Our target was a protein from the Panicoideae, a subfamily of grasses, that contains a CSN8/PSMD8/EIF3K domain. The site was a surface of helices and loops, mixing hydrophobic patches with several acidic side chains, and the binder was a nanobody. All the structures and binding effects here came from computation, and none was measured.

This was the target sequence, possibly just one domain of the protein: MDLSAVQAALSDKSYTAVASLCDELLLQAASKGTNTDEWPYSVHLLAHLYINDLNSARFFWKSLPQEVKDTRPELAAVWRIGQCLWNRDYAGVNTAAQGFEWGPDLTEFITAFLEIW

And this was the starting nanobody: QVQLQESGGGLVQAGGSLRLSCAVSGSSVSDYLMGWYRQAPGKQREFVASIGRRGITYYRDSVKGRFTISRDNAKNTVYLQMNSLKPEDTAVYYCNAQDLRSGWSGNYPQYWGQGTQVTVSS

Backbone model:
């Protein structure tokens, strides 16, 4: 699966574009039966939160297999941020963001996310 | 070529304690996001605890306050101290290393140990 458009958007800090890019690519993968084992779930979920599309973030989370939710603590940590946003618990957003050691590709995105909240 | 070897599992009564060890060879433990996962019979593997390269720890809600993950860089080993054990903690416990320096967010290259059985009797 080619994720170069998403990687380019992250490199360019074009964070508002990431959610629609991920949505389009995932739909294309589903229609072609392409393997999504290496899908960037954390980036995709955070992208919906970044654009304040909490309904899409919830739908995305609910659509994930339980195995993915149970075995990916980074993804679960992003979901915790989303739950805090849903409850307007902004102190909780900061606590959740600082309570996990993000991978390098998410570190810059999380920093940008926190700057807009 | 990272290799992970778990030890310290066994049979323990509810309320008891165990300490699991994960010896890392072929690379430095400090280069990875280290974690513990568990799998009970007939269930899918689930996350338990992790410790990042900077030492930030993260826990599954059901083990918070009872389990403590730690790392000893000099011994190249990660530990899971499990206190106040419950029968629902019965599982094979696996050590995991994720290489955050490569791969893609939320789906980094992973290495697994063979697992160690923990059985908590009532």
């Amino acid at each position: 699966m080619d994720l170069s458009a998403v990687q380019a958007a992250l490199s360019d800090k074009s964070y508002t574009a990431v959610a629609s890019l991920c949505d389009e690519l995932l739909l294309q993968a589903a229609s072609k039966g392409t393997n999504t084992d290496e899908w960037p779930y954390s980036v995709h979920l955070l992208a919906h939160l970044y654009i304040n599309d909490l309904n899409s973030a919830r739908f995305f989370w609910k659509s994930l297999p339980q195995e993915v939710k149970d075995t990916r603590p980074e993804l679960a940590a992003v979901w915790r941020i989303g739950q805090c946003l849903w409850n307007r618990d902004y102190a909780g957003v900061n606590t959740a963001a600082q309570g996990f050691e993000w991978g390098p590709d998410l570190t810059e995105f999380i920093t940008a996310f926190l700057e807009i909240w | 070529q990272v290799q992970l070897q778990e030890s310290g599992g066994g049979l323990v009564q509810a309320g008891g304690s165990l300490r699991l060890s994960c010896a890392v060879s072929g690379s430095s433990v400090s280069d990875y996001l280290m974690g513990w996962y568990r799998q009970a019979p007939g269930k899918q593997r689930e996350f338990v605890a992790s410790i990042g390269r900077r030492g930030i720890t993260y826990y599954r809600d059901s083990v918070k306050g009872r389990f403590t993950i730690s790392r000893d860089n000099a011994k190249n080993t990660v530990y899971l101290q499990m206190n106040s054990l419950k029968p629902e903690d019965t599982a094979v416990y696996y050590c995991n290393a994720q290489d955050l320096r490569s791969g893609w967010s939320g789906n980094y290259p992973q290495y697994w140990g063979q697992g160690t059985q923990v059985t908590v009797s009532s």

I'll number residues sequentially along each chain, without an antibody numbering scheme. At the start, the nanobody's CDR2 loop lay against target Gly99 to Glu101, its framework met the stretch from Glu67 to Pro73, and CDR3 reached toward the target's first helix and Pro40. Each new design was compared with the working design, the best one so far.

We began in CDR3, with glycine 106 to aspartate, which was predicted to improve binding. The glycine had offered just a backbone hydrogen bond to target Glu74. The aspartate hydrogen-bonded to Ser42 and to the backbones of Tyr41 and Ser42, while its own backbone bonded to Arg72. This polar network apparently outweighed the cost of placing a negative charge near Glu74. This became the working design.

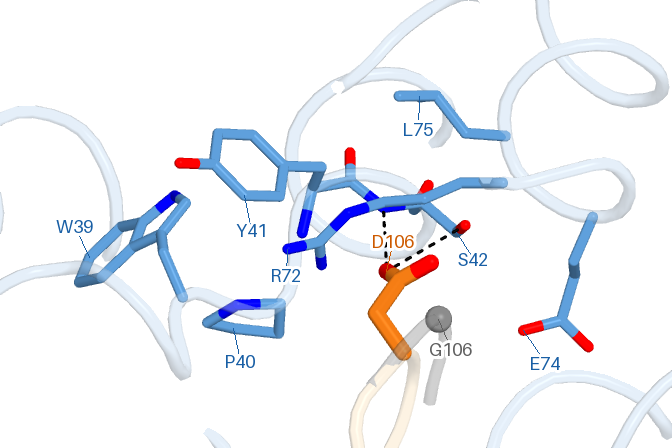
Glycine 106 to aspartate near target Tyr41, Ser42, Arg72 and Glu74, with the old side chain in gray, the new in orange and target residues in blue. These views use one predicted model apiece and draw its polar contacts as dashes; the text counts only contacts that most of the models share.

In CDR2, glycine 52 to aspartate was predicted to impair binding severely. The glycine had only grazed target Glu101, and the mutant could not be placed on the target with any confidence. Crowding or charge repulsion may have been responsible. Gly52 stayed.

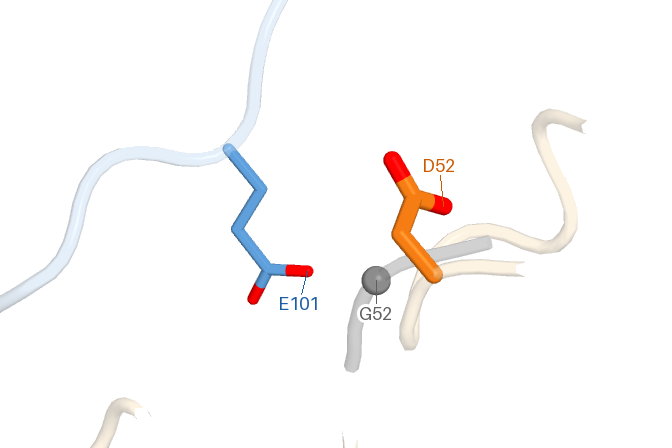
Glycine 52 to aspartate, with target Glu101.

Aspartate 106 to phenylalanine was predicted to impair binding. The ring packed against target Leu3, Gln7, Pro40 and Val43, but the aspartate's hydrogen bonds were gone. Nearby, the binder's Trp104 lost Pro40, and its Asn107 lost a bond to the Glu38 backbone. The new packing seemed a poor exchange, and we kept the aspartate.

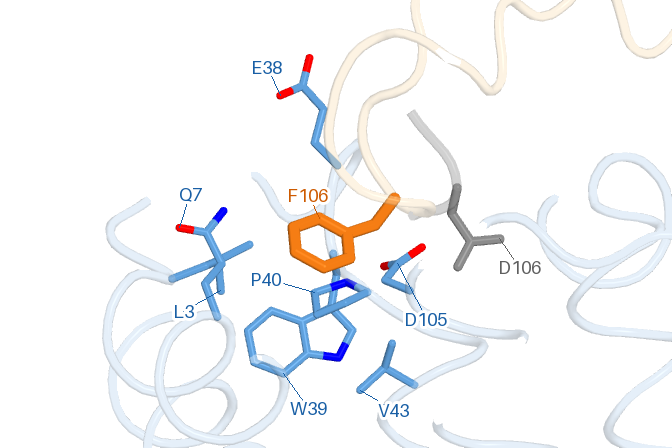
Aspartate 106 to phenylalanine, near target Leu3, Gln7, Pro40 and Val43.

For tryptophan 104 to tyrosine, also in CDR3, the prediction was a large impairment of binding. The tryptophan had spread across target Leu3, Val6, Gln7, Leu10 and Pro40, whereas the tyrosine packed only on Gln7. In this design, the smaller, more polar ring appeared unable to cover that hydrophobic patch. Trp104 remained.

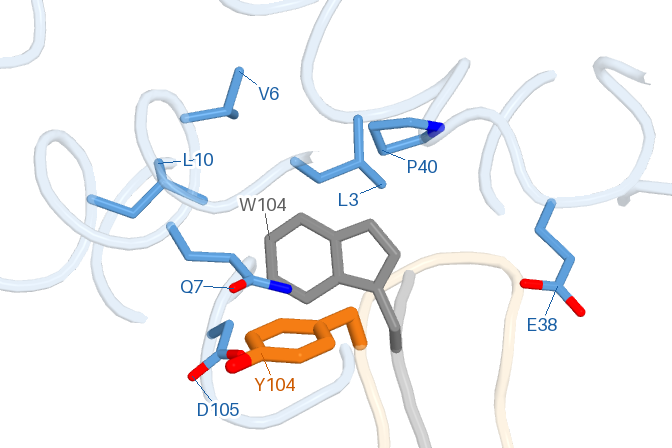
Tryptophan 104 to tyrosine, with target Leu3, Val6, Gln7, Leu10 and Pro40.

Next door, serine 105 to arginine was predicted to impair binding. The serine's backbone bond to target Asp105 disappeared, and the arginine merely brushed Leu3 and Glu38, forming no salt bridge. The binder's Gln44 and Asn107 also lost hydrogen bonds. The long side chain probably fitted poorly, and it was dropped.

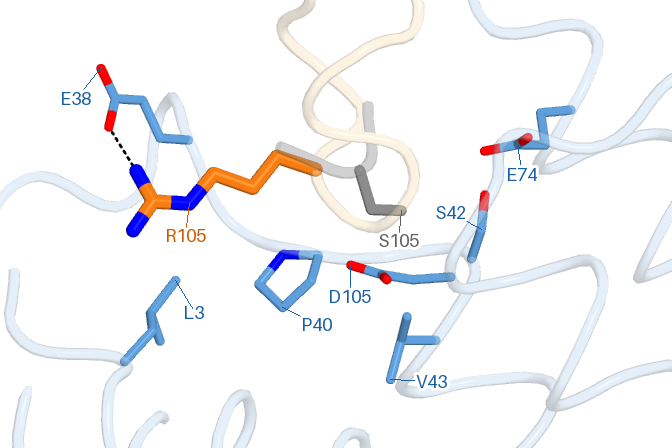
Serine 105 to arginine, near target Leu3, Glu38 and Asp105.

Back in CDR2, arginine 53 to glycine was predicted to improve binding. Both residues made the same backbone hydrogen bond to target Glu101, so the contacts did not explain the gain, although they did suggest that the arginine side chain had been dispensable. Gly53 joined Asp106 in the working design.

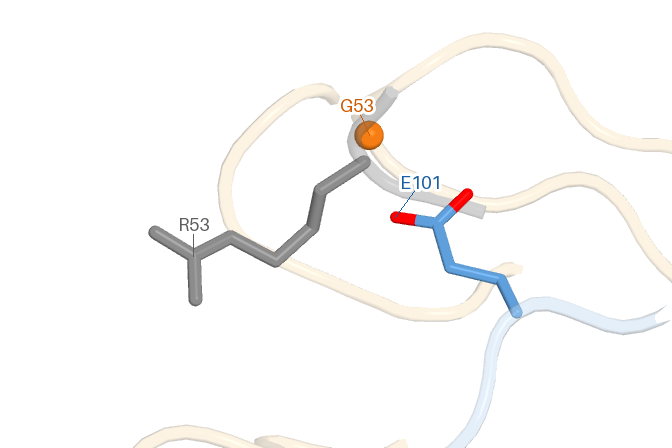
Arginine 53 to glycine, with target Glu101.

Tyrosine 108 to phenylalanine, in CDR3, was predicted to impair binding greatly. The tyrosine had been in only light contact with target Glu74, Gly103 and Pro104. Without its hydroxyl, the nanobody took a different pose, with the ring against target Phe59. The hydroxyl may have favored the original arrangement, though such light contacts hardly explained so large an effect. We kept Tyr108.

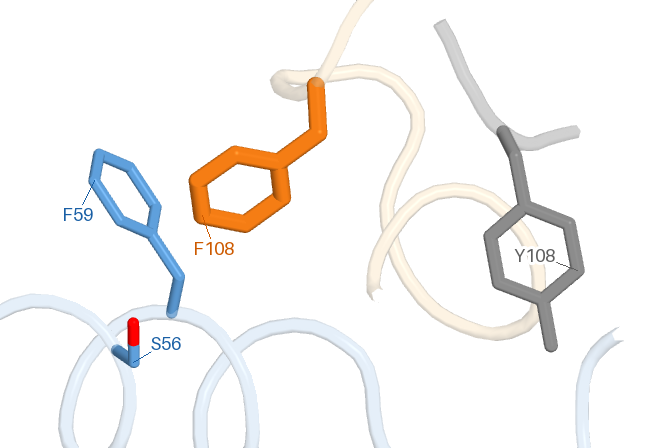
Tyrosine 108 to phenylalanine, with the old binder laid onto the new pose and target Ser56 and Phe59 drawn.

Changing arginine 54 to lysine in CDR2 left predicted binding about the same. Lysine preserved the backbone bond and packing with target Glu101 but lost the salt bridge, and there were small rearrangements in CDR3. That salt bridge therefore seemed to matter little. With nothing gained, Arg54 stayed.

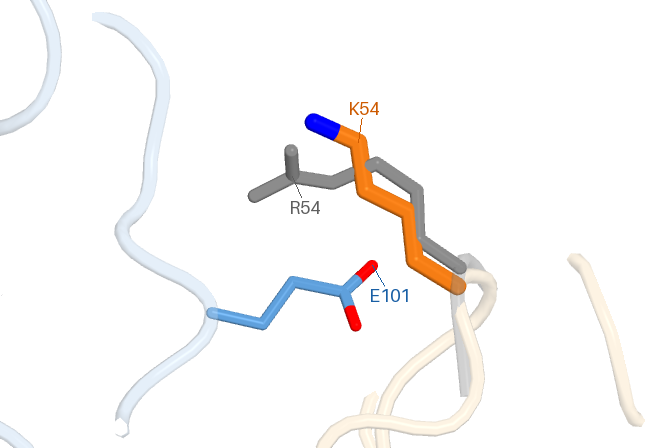
Arginine 54 to lysine, beside target Glu101.

In CDR1, leucine 33 to arginine was predicted to improve binding. Leucine had scarcely reached target Phe100. Arginine packed on it, formed a salt bridge with Glu74 and hydrogen-bonded to the Glu101 backbone. The binder's Gly55 and Ile56 gained backbone bonds to Glu101 too, although its Ser105 lost a bond to Glu74. A long, positive side chain seemed well matched to this acidic spot, and Arg33 entered the working design.

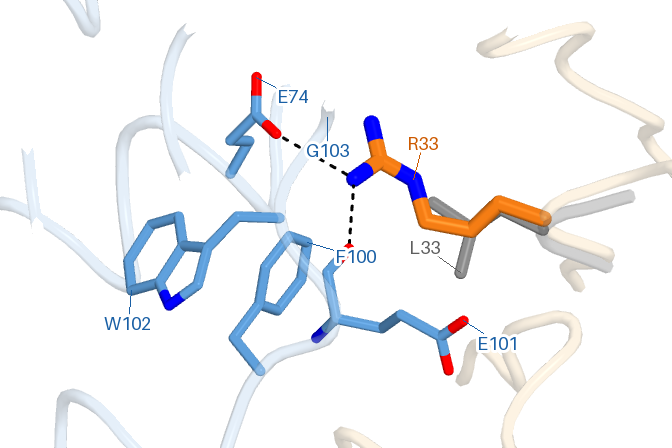
Leucine 33 to arginine, with target Glu74, Phe100 and Glu101.

Serine 105 to alanine made no appreciable difference to predicted binding. By now the serine packed on target Pro40 and Val43, and hydrogen-bonded to the Val43 backbone and, through its own backbone, to Asp105. Alanine touched these only lightly, and the binder's Tyr108 lost a bond to Asp105. The serine's contacts looked expendable, but we had no reason to replace it.

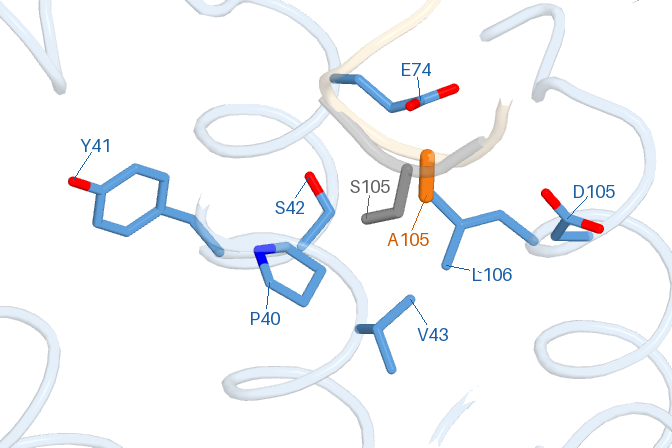
Serine 105 to alanine, near target Pro40, Val43 and Asp105.

With serine 105 to phenylalanine, the prediction was impaired binding. The ring packed on target Leu10, Pro40, Val43 and Asp105, but the serine's hydrogen bonds vanished, and the binder's Trp104 lost its hold on Leu10 and Pro40. The phenylalanine seemed to compete with its neighbor for the same surface, and was not kept.

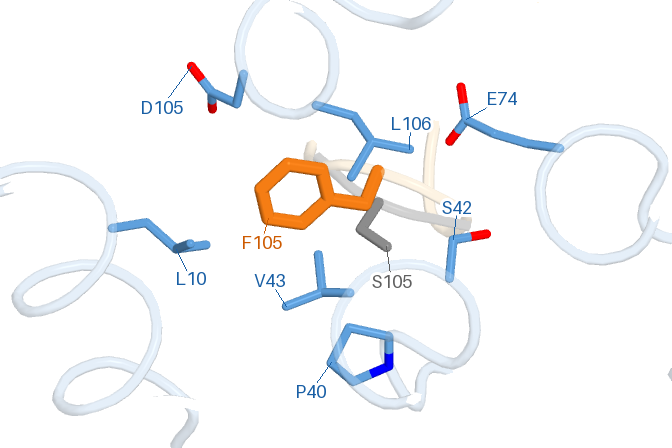
Serine 105 to phenylalanine, with target Leu10, Pro40, Val43 and Asp105.

Isoleucine 56 to asparagine, in CDR2, was predicted to impair binding. Isoleucine had rested on target Gly99, Phe100 and Glu101. Asparagine retained the packing and backbone bond with Glu101 but lost the other contacts, while some CDR3 bonds shifted. A polar amide was presumably a poorer partner for Phe100, and Ile56 stayed.

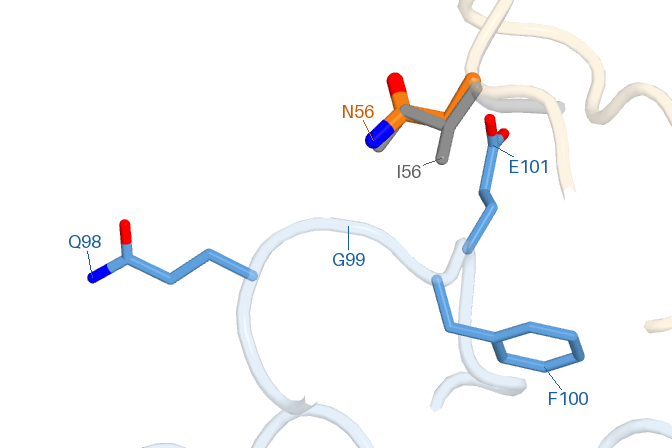
Isoleucine 56 to asparagine, beside target Gly99, Phe100 and Glu101.

Glycine 52 to isoleucine was predicted to impair binding drastically. Where glycine had sat just within reach of target Glu101, isoleucine left no reliable model of the complex. Since an uncharged residue behaved like aspartate, the likelier explanation was a lack of room, or a backbone shape that needed glycine. Gly52 was retained.

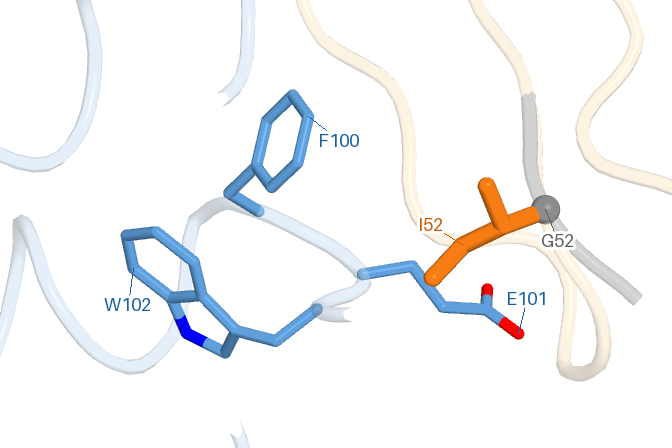
Glycine 52 to isoleucine, with the variant laid onto the earlier design's pose near target Phe100, Glu101 and Trp102.

Predicted binding was essentially unchanged by serine 105 to glycine. The backbone bond to target Asp105 survived, while the contacts with Pro40 and Val43 went. The binder's Asp106 traded its backbone bonds at Tyr41 and Ser42 for a salt bridge with Arg72, which Asn107 also reached, perhaps balancing the losses. Position 105 thus seemed to tolerate small residues but not bulky ones. The serine remained.

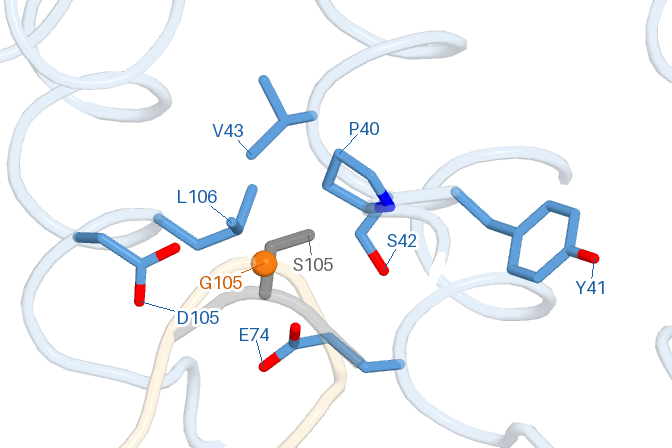
Serine 105 to glycine, near target Pro40, Tyr41, Ser42, Val43 and Asp105.

We revisited tryptophan 104 to tyrosine, now with Gly53 and Arg33 present, and predicted binding stayed about level. The tyrosine gave up target Val6, Gln7 and Leu10, but packed on Leu3 and Pro40 and hydrogen-bonded to the Glu38 backbone. The same mutation had been very costly earlier, so its effect appeared to depend on the rest of the binder, possibly on firmer anchoring elsewhere. We kept the tryptophan.

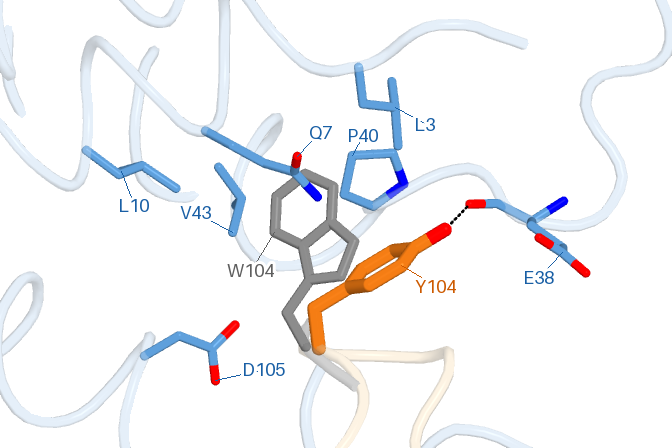
Tryptophan 104 to tyrosine, with target Leu3, Gln7, Leu10, Glu38 and Pro40.

Aspartate 106 to leucine was predicted to impair binding. Leucine abandoned the bonds to target Tyr41, Ser42 and Arg72 and packed on Leu3, Pro40 and Val43, while the binder's Trp104 lost Val6, Leu10 and Pro40. New bonds from the binder's Tyr58 and Tyr59 to target Arg80 did not appear to compensate. Like phenylalanine, leucine seemed to intrude on the tryptophan's patch, and Asp106 stayed.

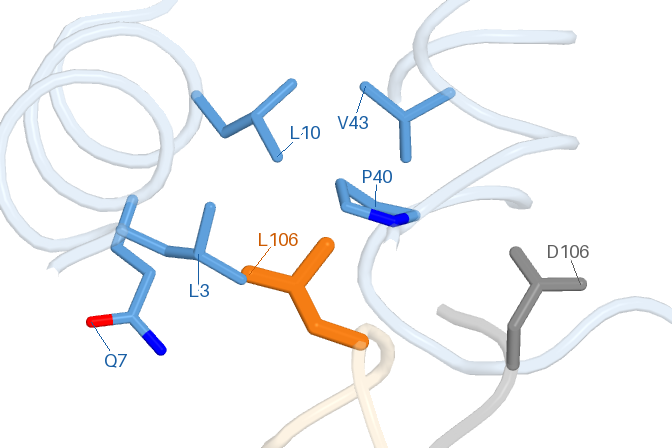
Aspartate 106 to leucine, with the old binder laid onto the new pose near target Leu3, Leu10, Pro40 and Val43.

Glycine 53 to methionine had little effect on predicted binding. The backbone bond to target Glu101 persisted, and the side chain added no contact, while the binder's Leu100 slipped off target Gly103. Since a long side chain was tolerated, size alone probably did not explain the earlier gain from removing arginine. Gly53 was kept.

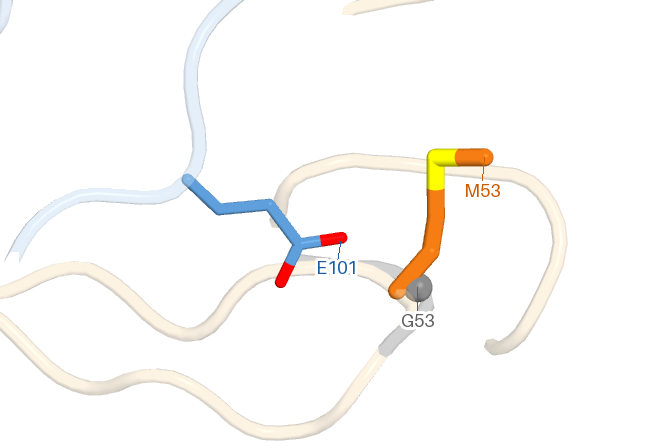
Glycine 53 to methionine, with target Glu101.

In CDR3, leucine 100 to tyrosine was also predicted to be roughly neutral for binding. Leucine had packed on target Gly103, whereas tyrosine packed on Glu101 and Trp102 and hydrogen-bonded to Glu101. Meanwhile, the binder's Tyr108 moved from Gly103 and Asp105 to Glu74. Gains and losses may simply have canceled, and Leu100 remained.

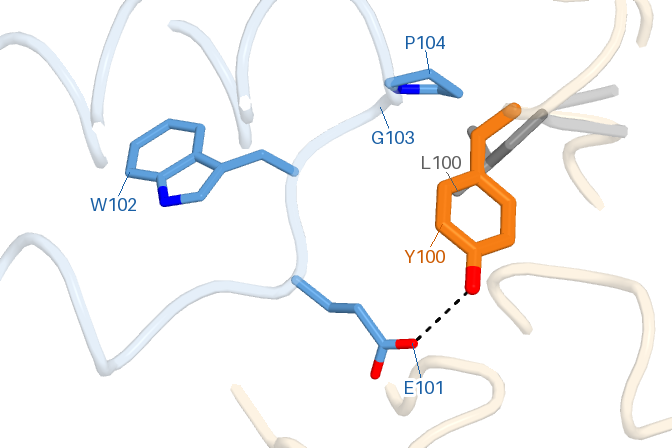
Leucine 100 to tyrosine, near target Glu101, Trp102 and Gly103.

Isoleucine 56 to phenylalanine was predicted to impair binding. Like asparagine, it held on to target Glu101 but lost Gly99 and Phe100, and the binder's Asp61 also lost a salt bridge to target Arg80. Hydrophobicity alone was apparently not enough, which suggested that isoleucine's branched shape mattered. Ile56 stayed.

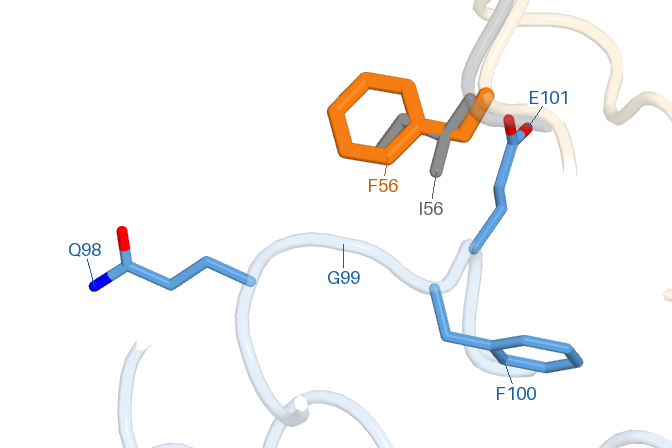
Isoleucine 56 to phenylalanine, beside target Gly99, Phe100 and Glu101.

That left the best design with three mutations: glycine 106 to aspartate, arginine 53 to glycine and leucine 33 to arginine. It was predicted to bind far better than the starting nanobody, and its interface was modeled with confidence.

Here was its sequence: QVQLQESGGGLVQAGGSLRLSCAVSGSSVSDYRMGWYRQAPGKQREFVASIGGRGITYYRDSVKGRFTISRDNAKNTVYLQMNSLKPEDTAVYYCNAQDLRSGWSDNYPQYWGQGTQVTVSS

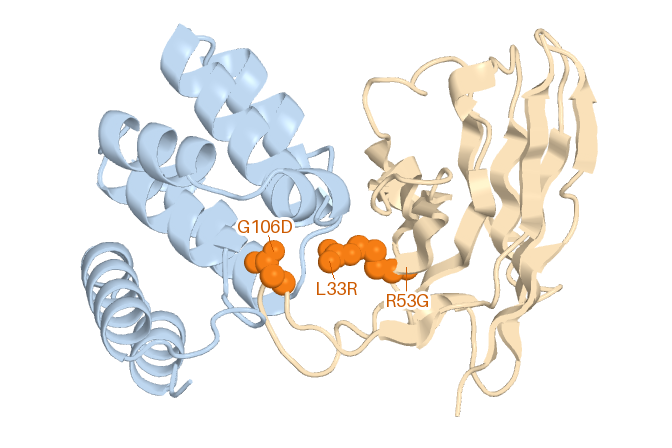
The whole final complex, with the target in pale blue, the binder in pale orange and the side chains that differ from the start as orange spheres.

So what did this target want from a binder? The predictions favored a long, positive side chain at binder position 33, reaching target Glu74 and Phe100, and a small hydrogen-bond acceptor, aspartate, at 106, facing Tyr41 and Ser42. They favored a broad aromatic ring at 104 over the patch around Leu3 and Pro40, with tryptophan more dependable than tyrosine. In CDR2, they favored backbone bonds to Glu101, glycine at 52 and branched isoleucine at 56, and in CDR3, tyrosine's hydroxyl at 108. The binder's Tyr37, Phe47 and Tyr58 supplied further packing, though they were never varied.

There was some freedom, with glycine or methionine at 53, arginine or lysine at 54, leucine or tyrosine at 100, and any of the small residues tried at 105. The predictions argued against a side chain at 52, arginine at 53, bulk at 105 and hydrophobic residues at 106. Around Trp104 in particular, new packing was not favored when it came at the expense of contacts the loop already made.